Side-chain changes in a minibinder for Immunity protein 30

The binder covered a mostly helical surface of Immunity protein 30, from a Bacillaceae polymorphic toxin system. Nonpolar and aromatic side chains ran across this surface, with charged ones around them. The binder was a 94-residue miniprotein with two helices. All structures and outcomes here were computed, and none was tested experimentally.

Target sequence, possibly one domain of the protein: MKKTNLAKLISNGDFEEARVIKHEMDMDEFANEIMVIAFEEKDISVYTFIYYLLSSEEDSRLHRIACNLMCHVFKDYKGAYKSGLFHTRRAIELSPNYLAYREMLLFFGSIPNKLISNQELKEVCAFILSKDPNNEAVKAFQSFKSHKV

Starting binder: MEEEEDEEEELEEEIDIYERYVASLKIQIIIIKRMIESQEKYIEKYIKNGDDKGDEEELERMEKLLEIFEDYLEELKEELEEFIETLKELKKKL

Backbone model:
Amino acid sequence: MKKTNLAKLISNGDFEEARVIKHEMDMDEFANEIMVIAFEEKDISVYTFIYYLLSSEEDSRLHRIACNLMCHVFKDYKGAYKSGLFHTRRAIELSPNYLAYREMLLFFGSIPNKLISNQELKEVCAFILSKDPNNEAVKAFQSFKSHKV
Amino acid sequence: MEEEEDEEEELEEEIDIYERYVASLKIQIIIIKRMIESQEKYIEKYIKNGDDKGDEEELERMEKLLEIFEDYLEELKEELEEFIETLKELKKKL
């Protein structure tokens, strides 16, 4: 299967054939190609394809891709950040020690339409600092009065 | 009438909203910078693990994503500057 057909297959809804092409790639290659396709095409079917994959082979890295799609490519869609938060929480459950997933919770806690309680954000900051005492995301989050609980 | 206190409360709420926007953009910039660093390392590893003439098409796609992330980072930085200036002007009204 040629990698260059992936965008077409996704656009046509041929997700099982797209899945076959995905299995010919390692995850880094796949993530790279998906993000390029998503930014170039801006087609919401890319997110649908990632969720199709998640329904049969759940993986924290696929959740990260789904979160990146919603938070960076499709951020103007109503509910995009709530969708990204769902994927972030699932990624954390599957890979609890990756700080980057928890740093994303700080982003969701900082947007004007706050999606995470102050109590949870306090616990997230404490966990991150216990692993990385000089964490830049925690410093940025805590630099504002409304975040210094 | 107590209209002046209501206006000050509305201004303080607006300042809080813009402070949250600034904070969210700063965190987002940190996240995208890490994505750029990760992409640069991925490209470096690909070049080192392949021969000198590795798959040129795949390298082009990796460089494409790096360019996309760099453009996105600059967009976020410009947005951050705009929100910081707006926040500064709002605080002058207090």

In the starting model, the binder's first helix lay along target Met104, Phe107, Pro112 and Phe144, and its second crossed target Asn32, Val36, Phe39 and His72. Every change was made in the binder, and each variant was built on and compared with the best design so far.

Where Ile30 was changed to Thr, predicted affinity slipped. Both side chains rested against target Glu136 and Ala137 from the first helix. Threonine keeps the branched shape of isoleucine but is smaller and more polar, so it probably covered this patch less well. A new salt bridge from binder Arg34 to target Asp132 did not make up the difference, and Ile30 stayed.

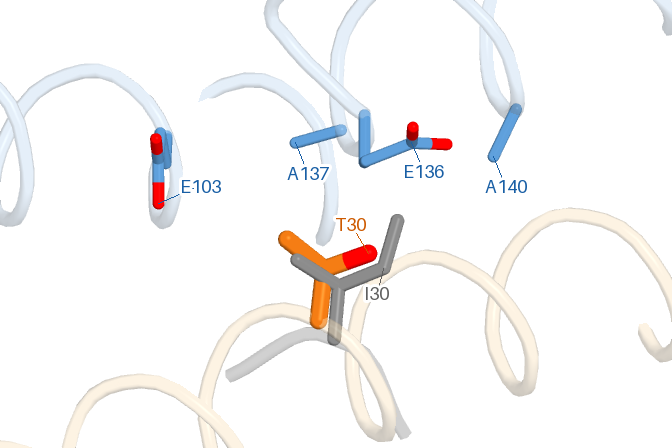
Ile30 to Thr near target Glu136 and Ala137, with the old side chain gray, the new one orange and target residues blue. The close-ups each come from a single predicted structure, whose polar contacts are dashed; the text goes by what most predictions agree on, which may be fewer bonds.

The variant combining Ala23 to Ile, Gln28 to Asn and Lys64 to Tyr was predicted to be affinity-neutral. Ala23 had touched only target Phe144, while isoleucine also reached Ser110, Phe141 and His147. Asn28 kept the contact with target Phe107. In the second helix, Tyr64 still lay against target Val36 but replaced the lysine's salt bridge to Glu40 with simple packing. Gains and losses may have cancelled, and none of the changes was kept.

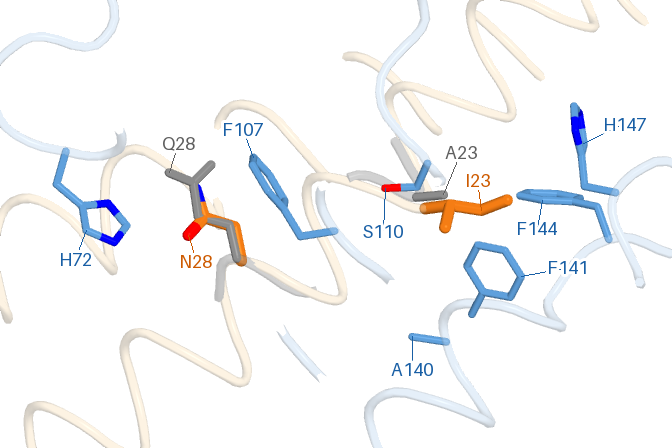
Ala23 to Ile and Gln28 to Asn, with target Phe107, Ser110, Phe141 and Phe144.

Ala23 to Phe, Arg34 to Lys and Leu65 to Gln together greatly impaired predicted binding. Phe23 reached target Ser110, Ala140, Phe141 and Phe144, but its neighbour Ser24 lost hold of target Ser110 and Ile111, as though the ring had displaced the helix. Lys34 only grazed target Glu103, where arginine had formed a salt bridge. Gln65 gained a hydrogen bond to target Glu33 but gave up the leucine's packing on Asn32 and Met35. No single change could be blamed, and the set was dropped.

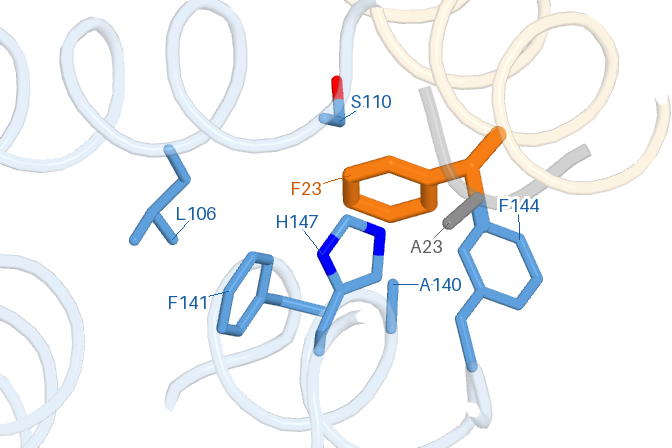
Ala23 to Phe beside target Ser110, Ala140, Phe141 and Phe144.

For Tyr72 to Asp, the computed verdict was much worse binding. The tyrosine, in the second helix, had both packed against target His72 and hydrogen-bonded to it, whereas aspartate hardly reached it. A short, charged side chain offers little nonpolar surface and is costly to shield from water, which could explain the drop. Tyr72 was retained.

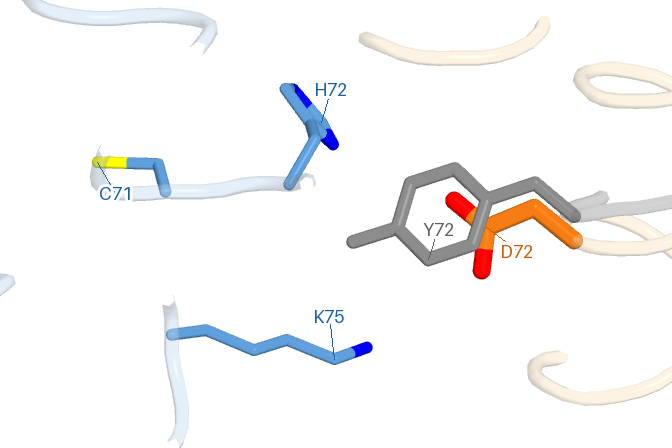
Tyr72 to Asp near target Cys71, His72 and Lys75.

With Ile68 to Trp, the modelled grip on the target loosened sharply. Tryptophan met target Phe39, as isoleucine had, but on the other helix binder Ser24 lost its contacts with target Phe107 and Ile111. The large ring may have fitted only by shifting the whole binder. The change was discarded.

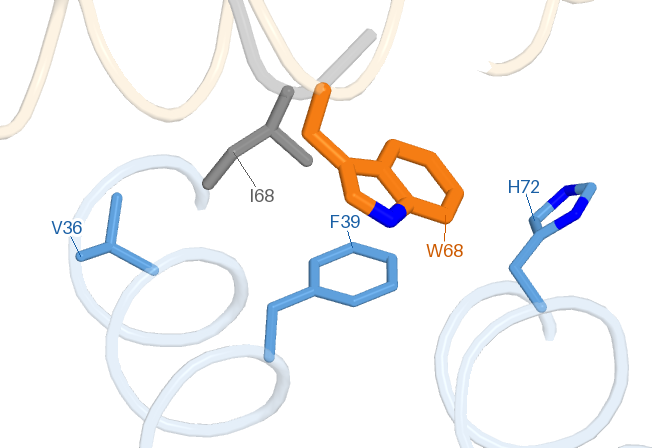
Ile68 to Trp with target Val36, Phe39 and His72.

Compared with the best design so far, still the starting one, the binder carrying Gln28 to Tyr, Arg34 to Lys and Leu65 to His showed a large loss of predicted affinity. Tyr28 extended beyond target Phe107 to Met104 and hydrogen-bonded to His72. Lys34 kept the salt bridge to target Glu103. His65 touched target Glu33 and Val36 but left Asn32 and Met35, and binder Arg61 lost its hydrogen bond to target Asn32. This set was dropped too. Both polar replacements of Leu65 had left Met35, which suggested a need for leucine, although neither was tried alone.

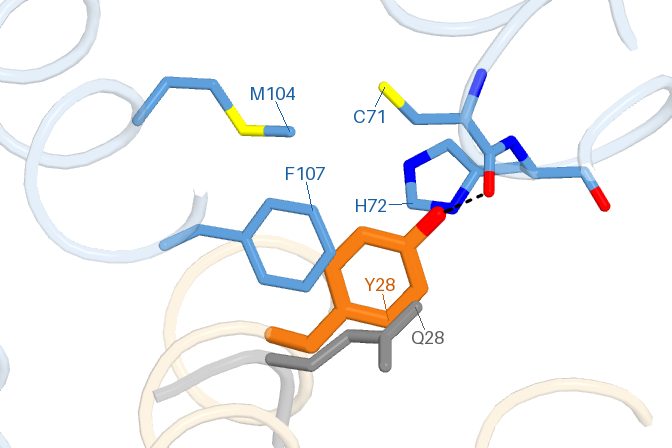
Gln28 to Tyr among target His72, Met104 and Phe107.

Where Glu58 was changed to Arg, predicted affinity climbed. The glutamate, in the second helix, had formed a salt bridge with target Lys3 but sat close to the like charge of Glu29. Arginine instead formed salt bridges with target Asp26 and Glu29 and lay against the latter. Turning repulsion into attraction at this acidic patch was the likely benefit. Arg58 was carried into all later variants.

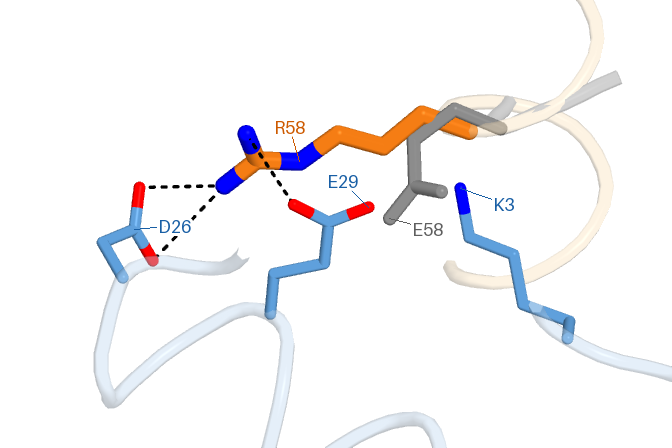
Glu58 to Arg with target Lys3, Asp26 and Glu29.

On this new background, Tyr72 to Ser was predicted to be affinity-reducing. Serine made no lasting contact with the target, so the packing and hydrogen bond to target His72 disappeared. Binder Lys64 also lost target Val36 and Glu40. As with aspartate, a small polar side chain seemed unable to replace the surface that tyrosine supplied, and the change was not kept.

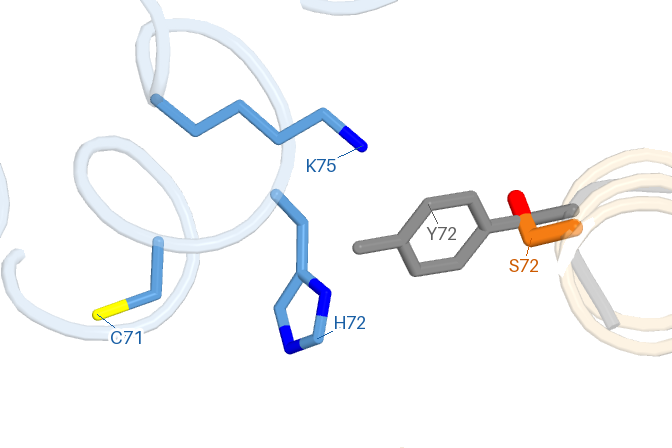
Tyr72 to Ser near target Cys71, His72 and Lys75.

Glu19 to Asn did not appreciably move predicted binding. In the best design so far, this first-helix glutamate only brushed target Phe144. Asparagine settled against the ring, while binder Val22 and Lys26 came away from it. The contacts appeared to have been traded for one another, and Glu19 stayed.

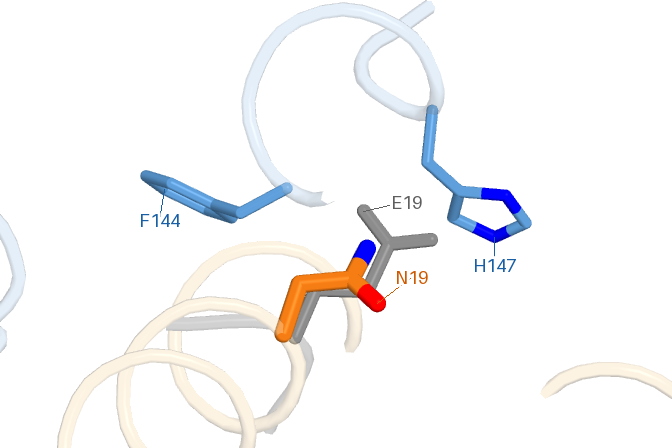
Glu19 to Asn beside target Phe144 and His147.

For Arg20 to Gly, the computed verdict was steady binding. Arginine had lain against target Pro112 and hydrogen-bonded to the backbone of Ile111, while glycine made only glancing contact with Ser110 and Phe144. Glycine also tends to destabilize helices, so the contacts did not explain why the change cost so little. It was not adopted.

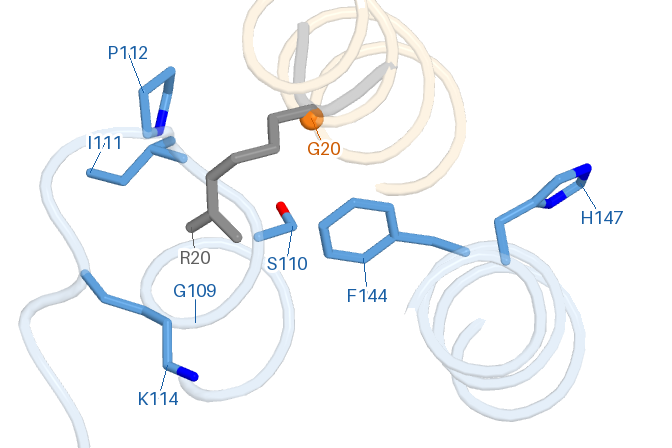
Arg20 to Gly with target Ser110, Ile111, Pro112 and Phe144.

With Val22 to Ile, the modelled grip neither tightened nor loosened. Both side chains leaned on target Phe144 from the first helix, and the extra carbon found no new partner. Val22 was retained.

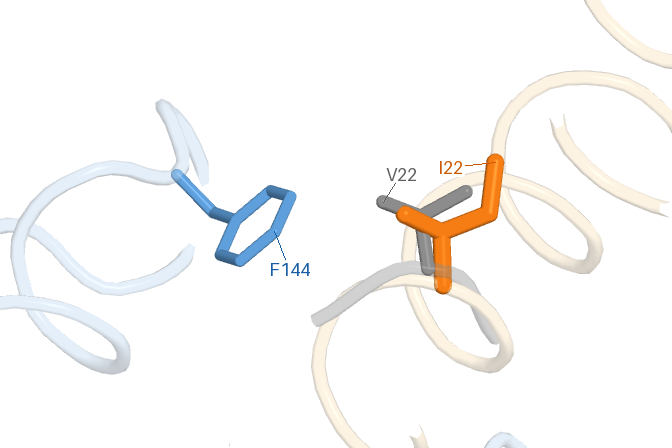
Val22 to Ile beside target Phe144.

Compared with the best design so far, the binder carrying Glu19 to Asn, Arg34 to Lys and Tyr72 to Val showed a gain in predicted affinity. Asn19 lightly touched target Phe144 and Val149. Lys34 preserved both the packing and the salt bridge at target Glu103. Val72 left target His72 and packed against Phe39, a nonpolar contact that neither aspartate nor serine had made. Binder Arg20 also picked up packing on target Ile111 and Phe144.

The move toward Phe39 was a plausible source of the gain, but valine was never tried alone. Asn19 had been neutral by itself, and Lys34 had otherwise appeared only in combinations that fared badly. All three changes were carried forward together.

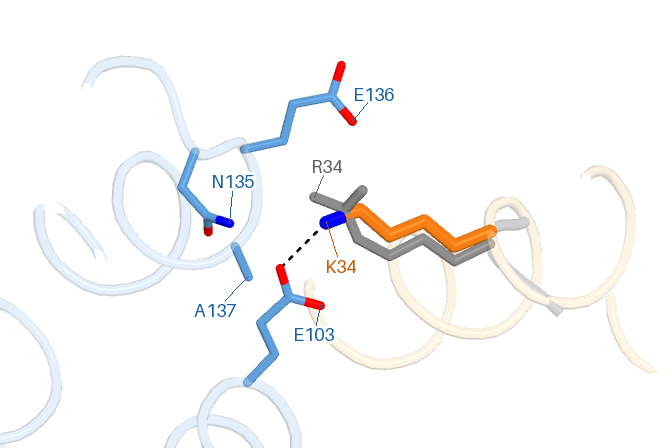
Arg34 to Lys with target Glu103, Asn135, Glu136 and Ala137.

Where Val22 was changed to Ile on this updated design, predicted affinity was preserved. Position 22 had by then lost its contact with target Phe144, and neither side chain touched the target consistently. A conservative swap outside the interface would be expected to matter little, and valine stayed.

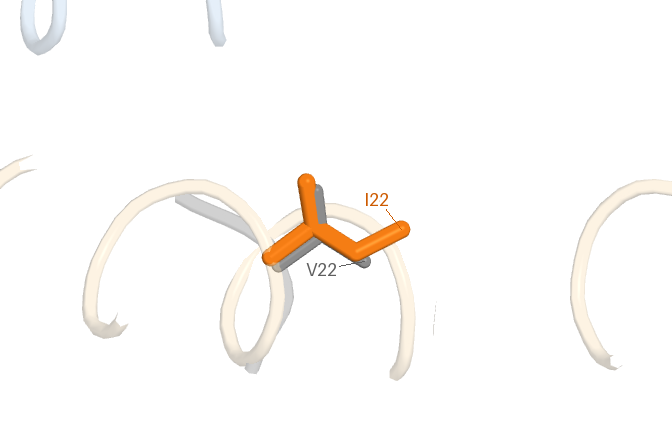
Val22 to Ile, with no target residue close enough to be drawn.

Glu57 to Arg was predicted to be affinity-neutral. The glutamate, in the second helix, had hydrogen-bonded to the backbone of target Met1, whereas arginine rested against Thr4. Unlike its neighbour at position 58, this arginine formed no salt bridge, so positive charge seemed useful only where it reached an acidic partner. Glu57 was kept.

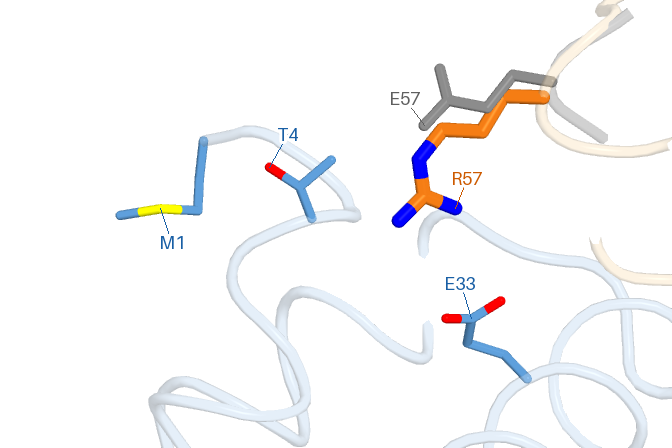
Glu57 to Arg near target Met1, Thr4 and Glu33.

Ile15 to Tyr left predicted binding about where it was. Isoleucine, early in the first helix, had touched Val149 at the end of the target chain, and tyrosine found no stable contact. That peripheral contact apparently contributed little. The change was not adopted.

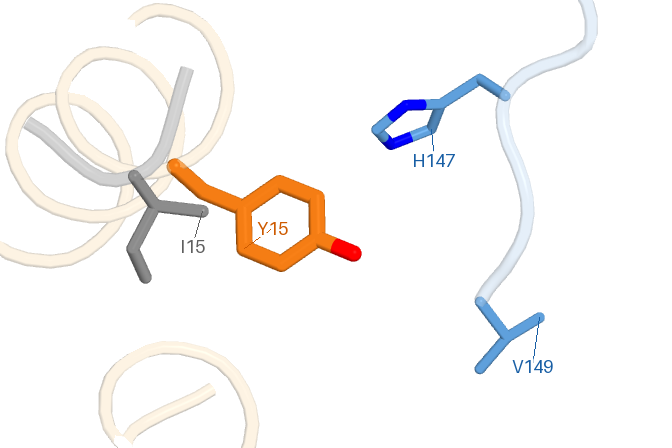
Ile15 to Tyr near target His147 and Val149.

For Arg20 to Gln, Ser24 to Asn and Leu87 to Phe together, the computed verdict was worse binding. Gln20 kept target Pro112 and Phe144 and removed the positive charge near Lys114 and Lys145, but lost Ile111. Asn24 hydrogen-bonded to target Ser110 and the backbone of Phe107, yet also lost the packing that serine had on Ile111. Position 87, in the second helix, stayed clear of the target with either residue. Since position 20 had earlier tolerated glycine, crowding at position 24 was a reasonable but unproven suspect. The set was dropped.

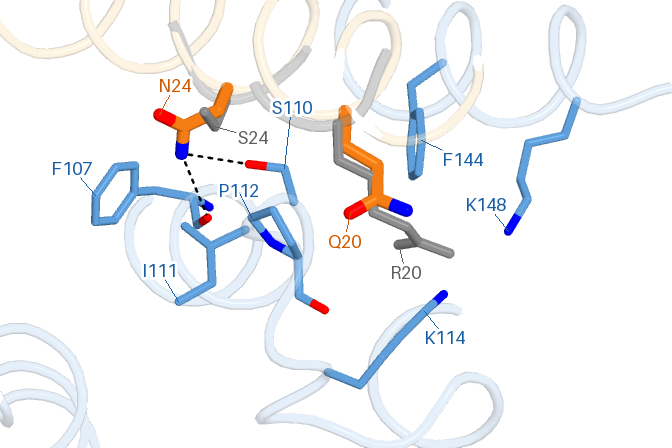
Arg20 to Gln and Ser24 to Asn, with target Phe107, Ser110, Ile111 and Pro112.

With Ile68 to Phe, the modelled grip loosened. Isoleucine had spanned target Val36 and Phe39, whereas phenylalanine kept Phe39 but exchanged Val36 for the charged Glu40. Binder Leu65 and Phe69 gained contact with target Phe39, without rescuing the variant. Taken with the tryptophan result, this suggested that the site suited a compact aliphatic side chain better than a ring, and Ile68 stayed.

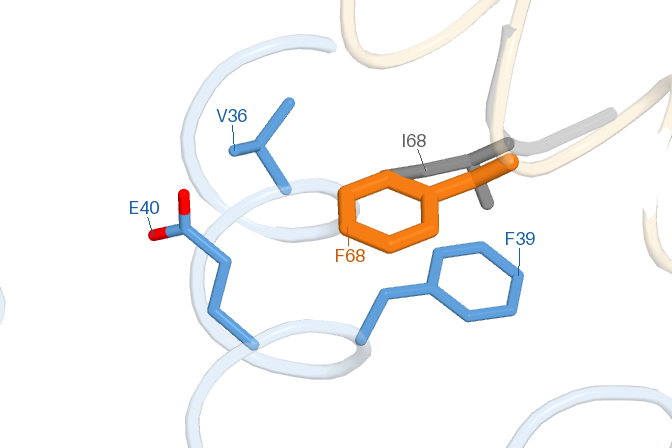
Ile68 to Phe with target Val36, Phe39 and Glu40.

The best design overall carried Glu58 to Arg together with Glu19 to Asn, Arg34 to Lys and Tyr72 to Val. Its predicted binding was far better than that of the start, and its interface was modelled with confidence.

Final binder: MEEEEDEEEELEEEIDIYNRYVASLKIQIIIIKKMIESQEKYIEKYIKNGDDKGDEERLERMEKLLEIFEDVLEELKEELEEFIETLKELKKKL

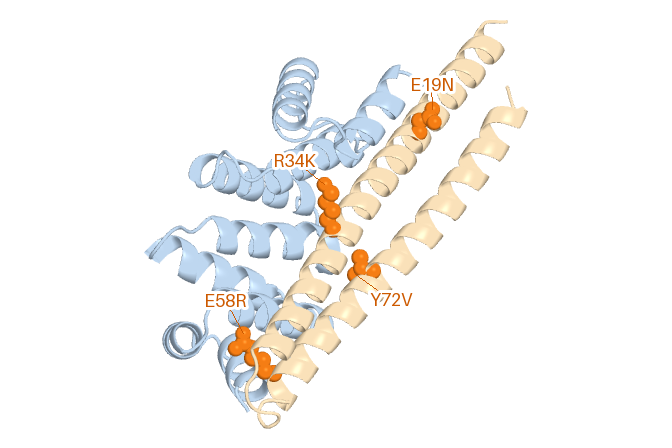
The whole final complex, with the target pale blue, the binder pale orange and side chains that differ from the start as orange spheres.

The predictions favored a binder with compact nonpolar side chains on its second helix: Leu65 against target Met35 and Val36, Ile68 across Val36 and Phe39, and Val72 on Phe39. On the first helix they favored isoleucine over threonine at position 30, against target Glu136 and Ala137, and more tentatively a small serine at 24, against Phe107, Ser110 and Ile111. Binder Ile27 and Ile31 covered target Leu106, Phe107, Phe141 and Met104, but were never varied.

Around this core, the predictions favored positive charges that reached the target's acids, most clearly Arg58 at Asp26 and Glu29. Binder Lys34 paired with target Glu103, and the unvaried Arg61 with Glu33 and Glu40. Binder positions 15, 19, 20, 22 and 57 tolerated the single changes tried. The choices to avoid in these models were aromatic rings at 68, small polar or acidic residues at 72, an acid at 58 and, with less certainty, polar residues at 65.